The surface this nanobody covers on its target, a DUF2442 domain-containing protein from Aquificales, consists of the N-terminal strand, a nearby strand and part of a helix. It is largely hydrophobic, with acidic side chains along one edge. All structures and binding outcomes here are predictions, with no affinity measurements behind them.

Target sequence: MIIIEHDDHFEIGFEEFTPQNEINFSIAPLGEDYRILIFDDKQITVPYQFIKELYKKPLIKLFTYVKLEENGMIVGHPIADIEVDRNAVWKVL

Starting nanobody: QVQLVESGGGLVQAGGSLRLSCAASRRTKITGPMAWFRQAPGKEREFVAKIIKIFDSTTYGDSVKGRFTISRDNAEYLVYLQMDSLKPEDTAVYYCAADLAYYYDRPDDEYDYWGQGTQVTVSS

Numbering runs sequentially along each chain, without an antibody scheme. The binder's CDR3 lies along target M1 to I4, CDR2 covers the patch around target V46, P47 and F50, and CDR1 meets target E5 and D7. Every substitution is in the binder, and each variant is compared with the template, the best design up to that point.

T28→I is predicted to be neutral. Neither side chain at this CDR1 position makes a lasting contact with the target, which probably explains the indifference. Contacts appear elsewhere, including a hydrogen bond from binder R26 to the backbone of target N71, but they bring no clear predicted gain. The starting design remains the template.

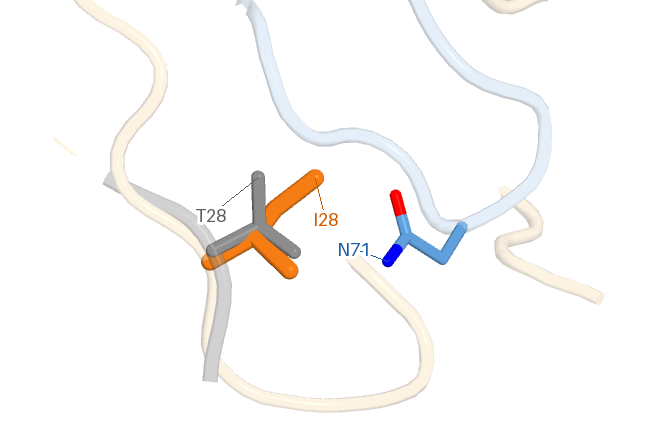
T28→I with target N71, showing the old side chain in gray, the new one in orange and target residues in blue. In every panel, a dashed line is a polar contact in that particular model; the text goes by what most predictions agree on, which may be fewer bonds.

F55→E is strongly disfavored by the calculation. In the template, this CDR2 phenylalanine rests against target V46, P47 and F50, whereas the variant has no reliably defined binding position. A carboxylate is costly to strip of water, and this nonpolar patch likely offers nothing in return.

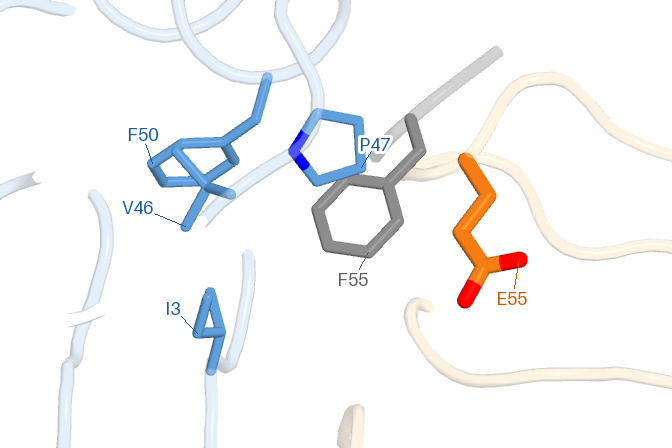
F55→E with target I3, V46, P47 and F50.

With F55→Y, predicted affinity decreases. The ring still lies against target V46, P47 and F50, but binder T31 loses its contact with target E5. The added hydroxyl may be awkward to accommodate and shift the binder a little, though the contacts do not establish that. F55 stays.

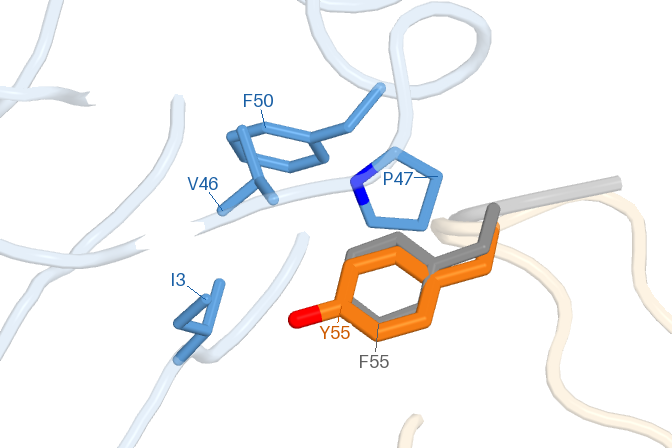
F55→Y beside target I3, V46, P47 and F50.

F55→P/Y104→S is predicted to bind much worse, and the complex becomes uncertain. Besides the F55 ring, it removes a CDR3 tyrosine that lies against target M1, makes a main-chain hydrogen bond with it and also bonds to the backbone of target T45. Serine could keep the main-chain bond but has far less reach, while proline constrains CDR2. Either change could be responsible.

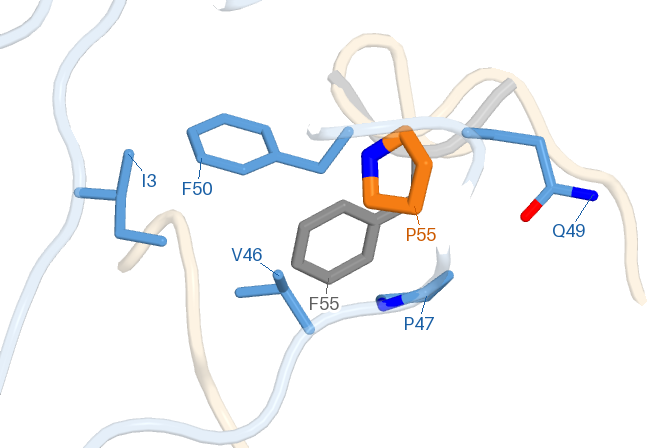
F55→P near target V46, P47 and F50, with the variant superimposed on the template's pose.

For T31→I/K53→L, the modelled interaction gets far weaker. Both original residues engage target E5: T31 in CDR1 touches it and K53 in CDR2 forms a salt bridge. The variant cannot be placed with confidence. Surrounding a glutamate with hydrocarbon in place of polar partners is a plausible cause, but this pair does not separate the two effects.

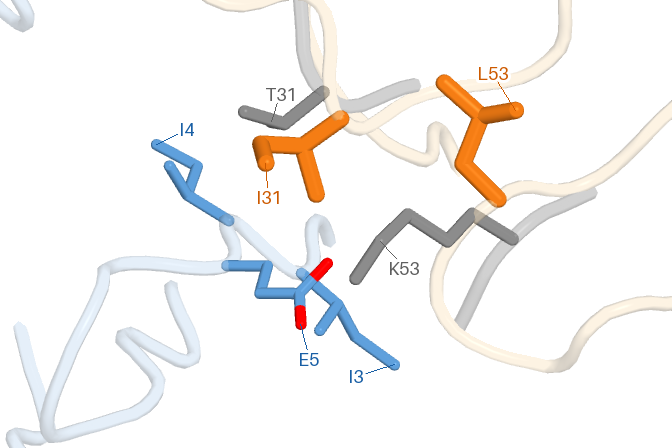
T31→I/K53→L with target I3, I4 and E5, the variant overlaid on the template's pose.

I54→T/F55→D is predicted to be highly deleterious. I54 normally sits against target I3, E5 and F50, so it forms a continuous nonpolar surface with its neighbour F55. Both replacements are smaller and more polar, and no dependable binding mode emerges. Loss of that shared surface is the likely reason.

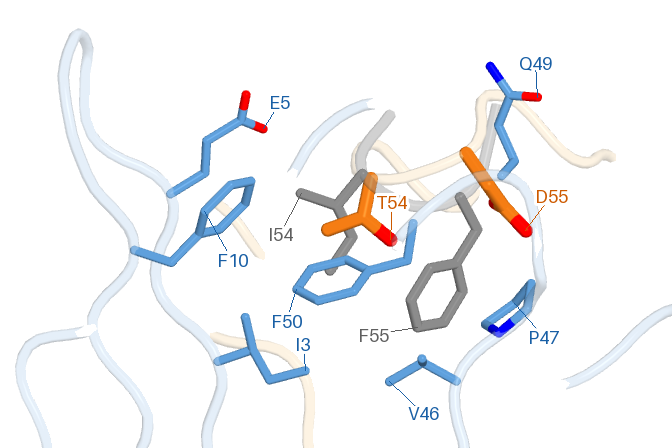
I54→T/F55→D facing target I3, E5, V46, P47 and F50.

I54→W sharply lowers predicted affinity. The isoleucine's fit against target I3, E5 and F50 gives way to an uncertain complex. Since tryptophan is also hydrophobic, the result suggests that shape matters here: a broad, rigid indole probably cannot fit between the target's strand and helix.

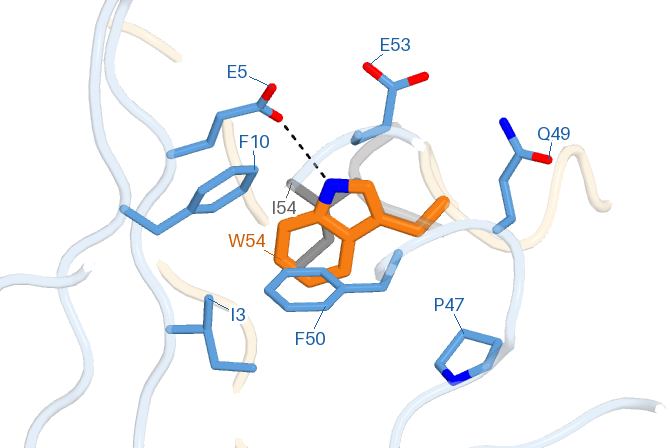
I54→W among target I3, E5, F10 and F50.

The calculation heavily disfavors A101→R. This CDR3 alanine puts its methyl group against target I4, right beside the stretch where the two backbones pair. With arginine, the binder has no well-defined placement. A long, charged side chain presumably finds neither room nor a suitable partner there.

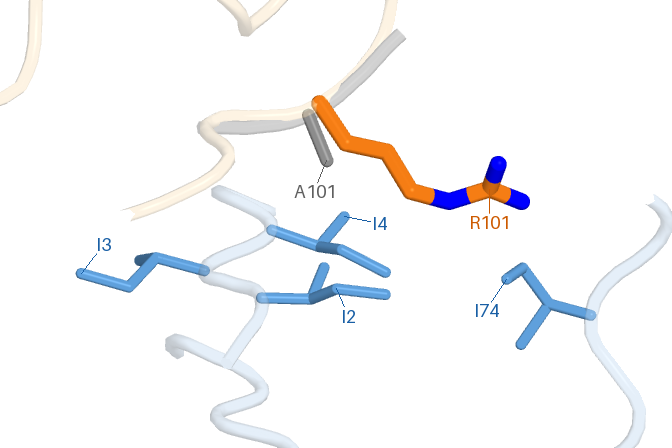
A101→R with target I2, I3, I4 and I74.

I54→N is also predicted to bind far worse, with no trustworthy arrangement of the two proteins. Asparagine is roughly comparable to isoleucine in size, but it presents a polar amide to target I3 and F50. Taken with the tryptophan result, this suggests that position 54 needs both a compact shape and a nonpolar surface.

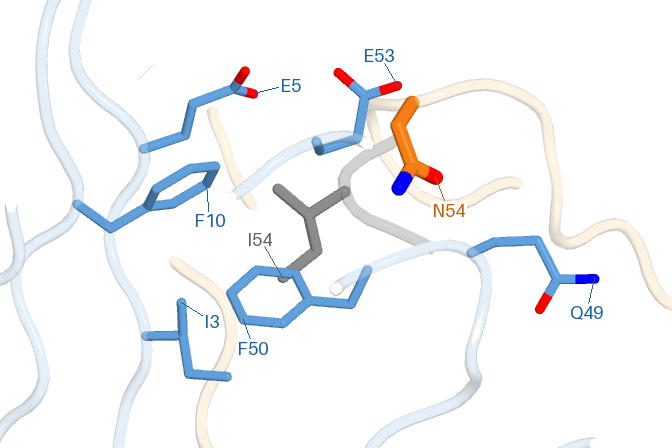
I54→N near target I3, E5 and F50, with the variant placed in the template's pose.

Y103→P/Y113→H makes the modelled interaction much weaker. Both positions are in CDR3, where Y103 leans on target I2 and Y113 has no persistent target contact. The variant's binding position is unresolved. Proline is the likelier culprit, since it removes a ring and could distort the backbone between hydrogen-bonded residues 102 and 104. An effect of H113 on the loop cannot be excluded.

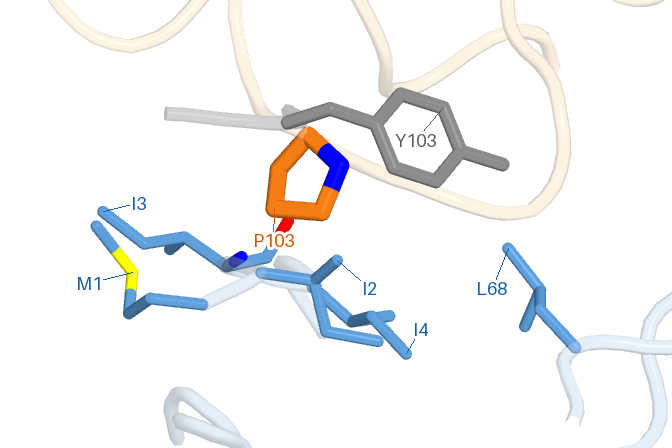
Y103→P with target M1, I2, I3 and I4, the variant superimposed on the template's pose.

With Y102→G, predicted affinity falls steeply. The CDR3 tyrosine both hydrogen-bonds to target I3 through the main chain and rests against it, and the glycine variant yields no convincing complex. Glycine retains the atoms needed for the bond, so the problem is probably lost side-chain contact, added flexibility or both.

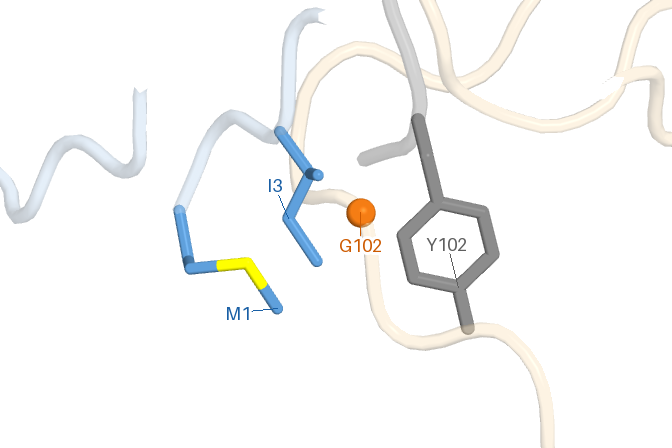
Y102→G beside target M1 and I3.

I54→T/Y102→H is strongly disfavored in the calculation. The two original side chains both contact target I3, one from CDR2 and the other from CDR3. Making both smaller and more polar leaves the binder without a reliable placement. Poorer burial of I3 is a reasonable explanation, although neither substitution can be judged separately.

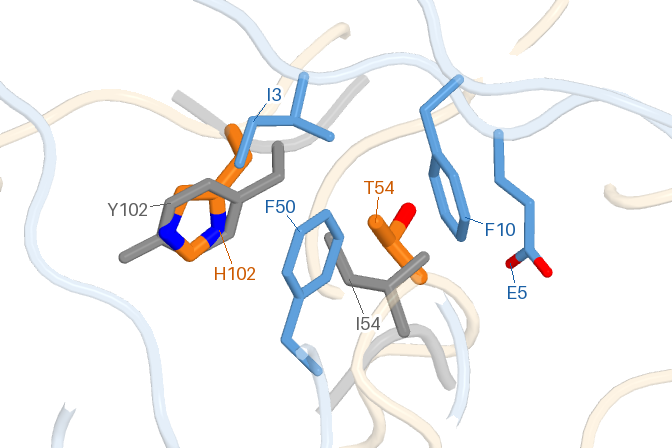
I54→T/Y102→H around target I3, E5, F10 and F50.

F55→K/Y113→S is predicted to be very deleterious, and the geometry of the complex is again in doubt. Lysine replaces the ring against target V46, P47 and F50, while position 113 had no stable target contact to lose. Given the glutamate result, the patch seems to suit neither sign of charge, though S113 may contribute.

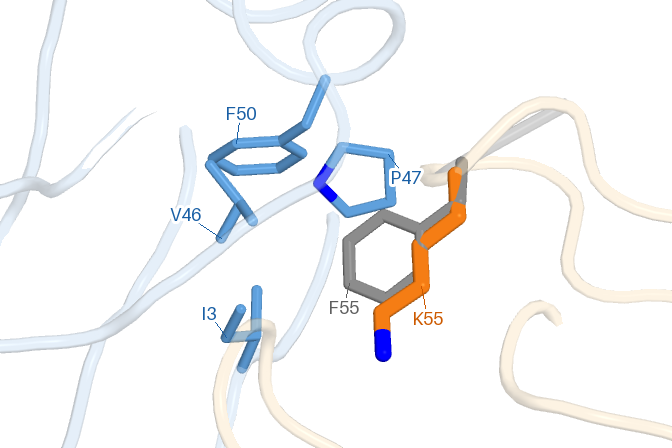
F55→K by target I3, V46, P47 and F50, with the variant overlaid on the template's pose.

D56→N/Y102→F is predicted to bind better. In CDR2, D56 lay against target Q49, and N56 only grazes it. F102 keeps the tyrosine's main-chain hydrogen bond and its contact with target I3. Dropping a hydroxyl beside a nonpolar residue could help, as could removing a charge at the interface, but the contacts do not show which matters. This variant becomes the template, carrying both substitutions.

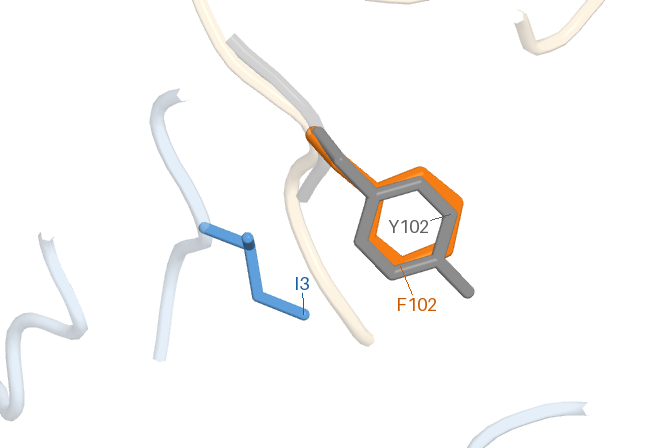
Y102→F with target I3.

F102→M increases predicted affinity further. Methionine preserves the main-chain bond and the contact with target I3, so an aromatic ring is evidently dispensable. CDR1 also gains contacts: binder K29 now touches target E5, while binder T31 meets target I4 and hydrogen-bonds to the E5 backbone. A flexible, nonpolar side chain may let the binder settle closer to the strand. M102 joins N56 in the template.

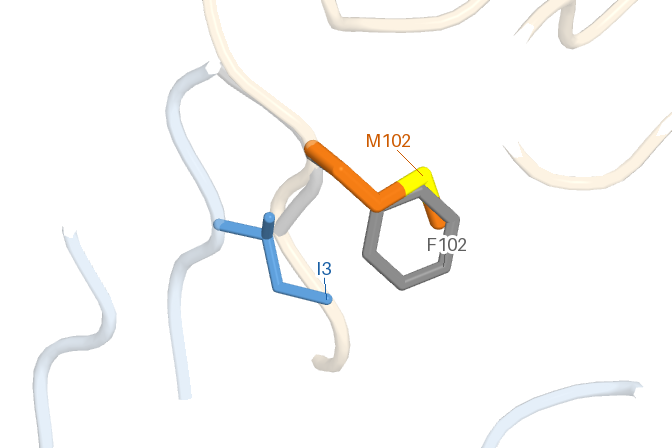
F102→M against target I3.

T31→I, now on its own, is predicted to bind much worse. The template's threonine contacts target I4 and E5 and hydrogen-bonds to the E5 backbone, whereas the variant cannot be positioned reliably. Isoleucine keeps the branching but swaps the hydroxyl for a larger nonpolar group, so lost hydrogen bonding or crowding is likely. This substitution might also account for the earlier T31→I/K53→L result, leaving the role of K53 unsettled.

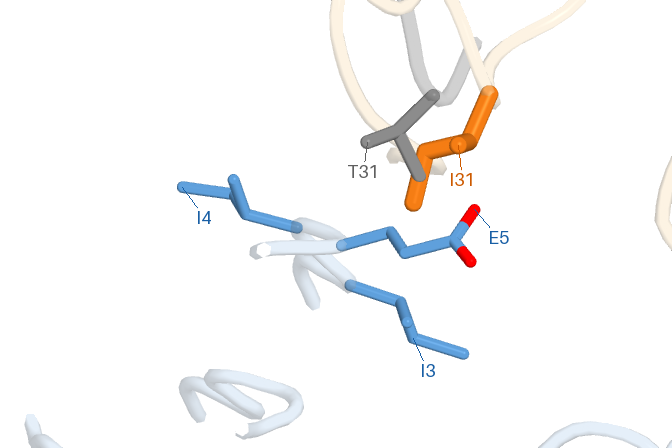
T31→I alongside target I3, I4 and E5.

For A101→V, the modelled interaction weakens greatly. Valine keeps the contact with target I4 and also reaches target I2, but binder Y104 loses a contact it makes with target I3 in the template. Together with the arginine result, this suggests a tight space where even modest extra bulk displaces CDR3. Touching more of the target at one position need not improve the overall fit, and A101 stays.

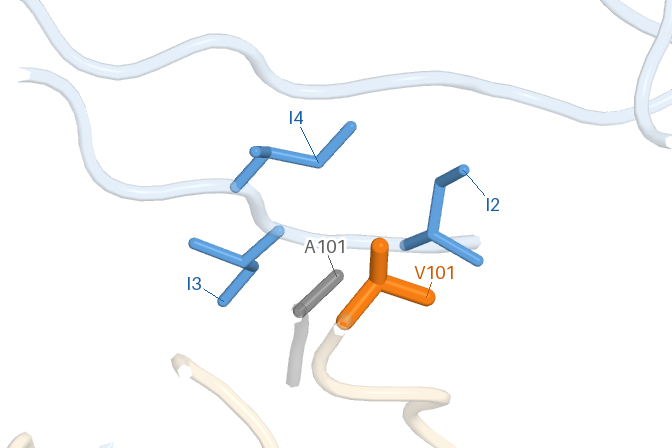
A101→V with target I2, I3 and I4.

The best design overall carries D56→N/Y102→M relative to the start. It is predicted to bind far better than the starting nanobody, and its interface is modelled with confidence.

Final sequence: QVQLVESGGGLVQAGGSLRLSCAASRRTKITGPMAWFRQAPGKEREFVAKIIKIFNSTTYGDSVKGRFTISRDNAEYLVYLQMDSLKPEDTAVYYCAADLAMYYDRPDDEYDYWGQGTQVTVSS

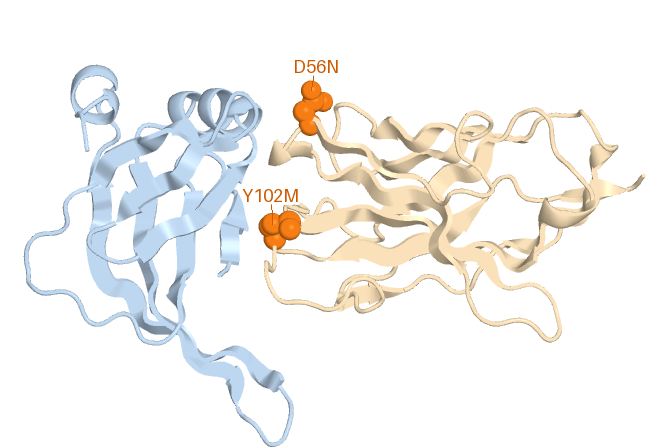
The whole final complex, with the target in pale blue, the binder in pale orange and side chains that differ from the start as orange spheres.

For this target, the predictions favor a CDR3 that pairs with the N-terminal strand, with binder residues 102 and 104 making main-chain hydrogen bonds to target I3 and M1. Position 101 does best as a small alanine, and position 102 as a substantial nonpolar residue, methionine ahead of phenylalanine. Binder Y103 covers target I2 and I74, and Y104 covers target M1, I3, I44 and T45. Both are sensible to keep, although they were changed only alongside other positions.

In CDR2, the calculation favors a compact aliphatic I54 and an unsubstituted aromatic F55 over the patch formed by target I3, V46, P47 and F50. N56 beside target Q49 is compatible, though its own benefit is unproven. The acidic edge is served by polar residues: a small, hydrogen-bonding T31, with binder K53 and K29 forming salt bridges to target E5 and D7 respectively. The changes to avoid, according to the predictions, are charge or added polarity at 54 and 55, extra bulk at 31, 54 or 101, glycine at 102, and probably proline within the paired stretch of CDR3.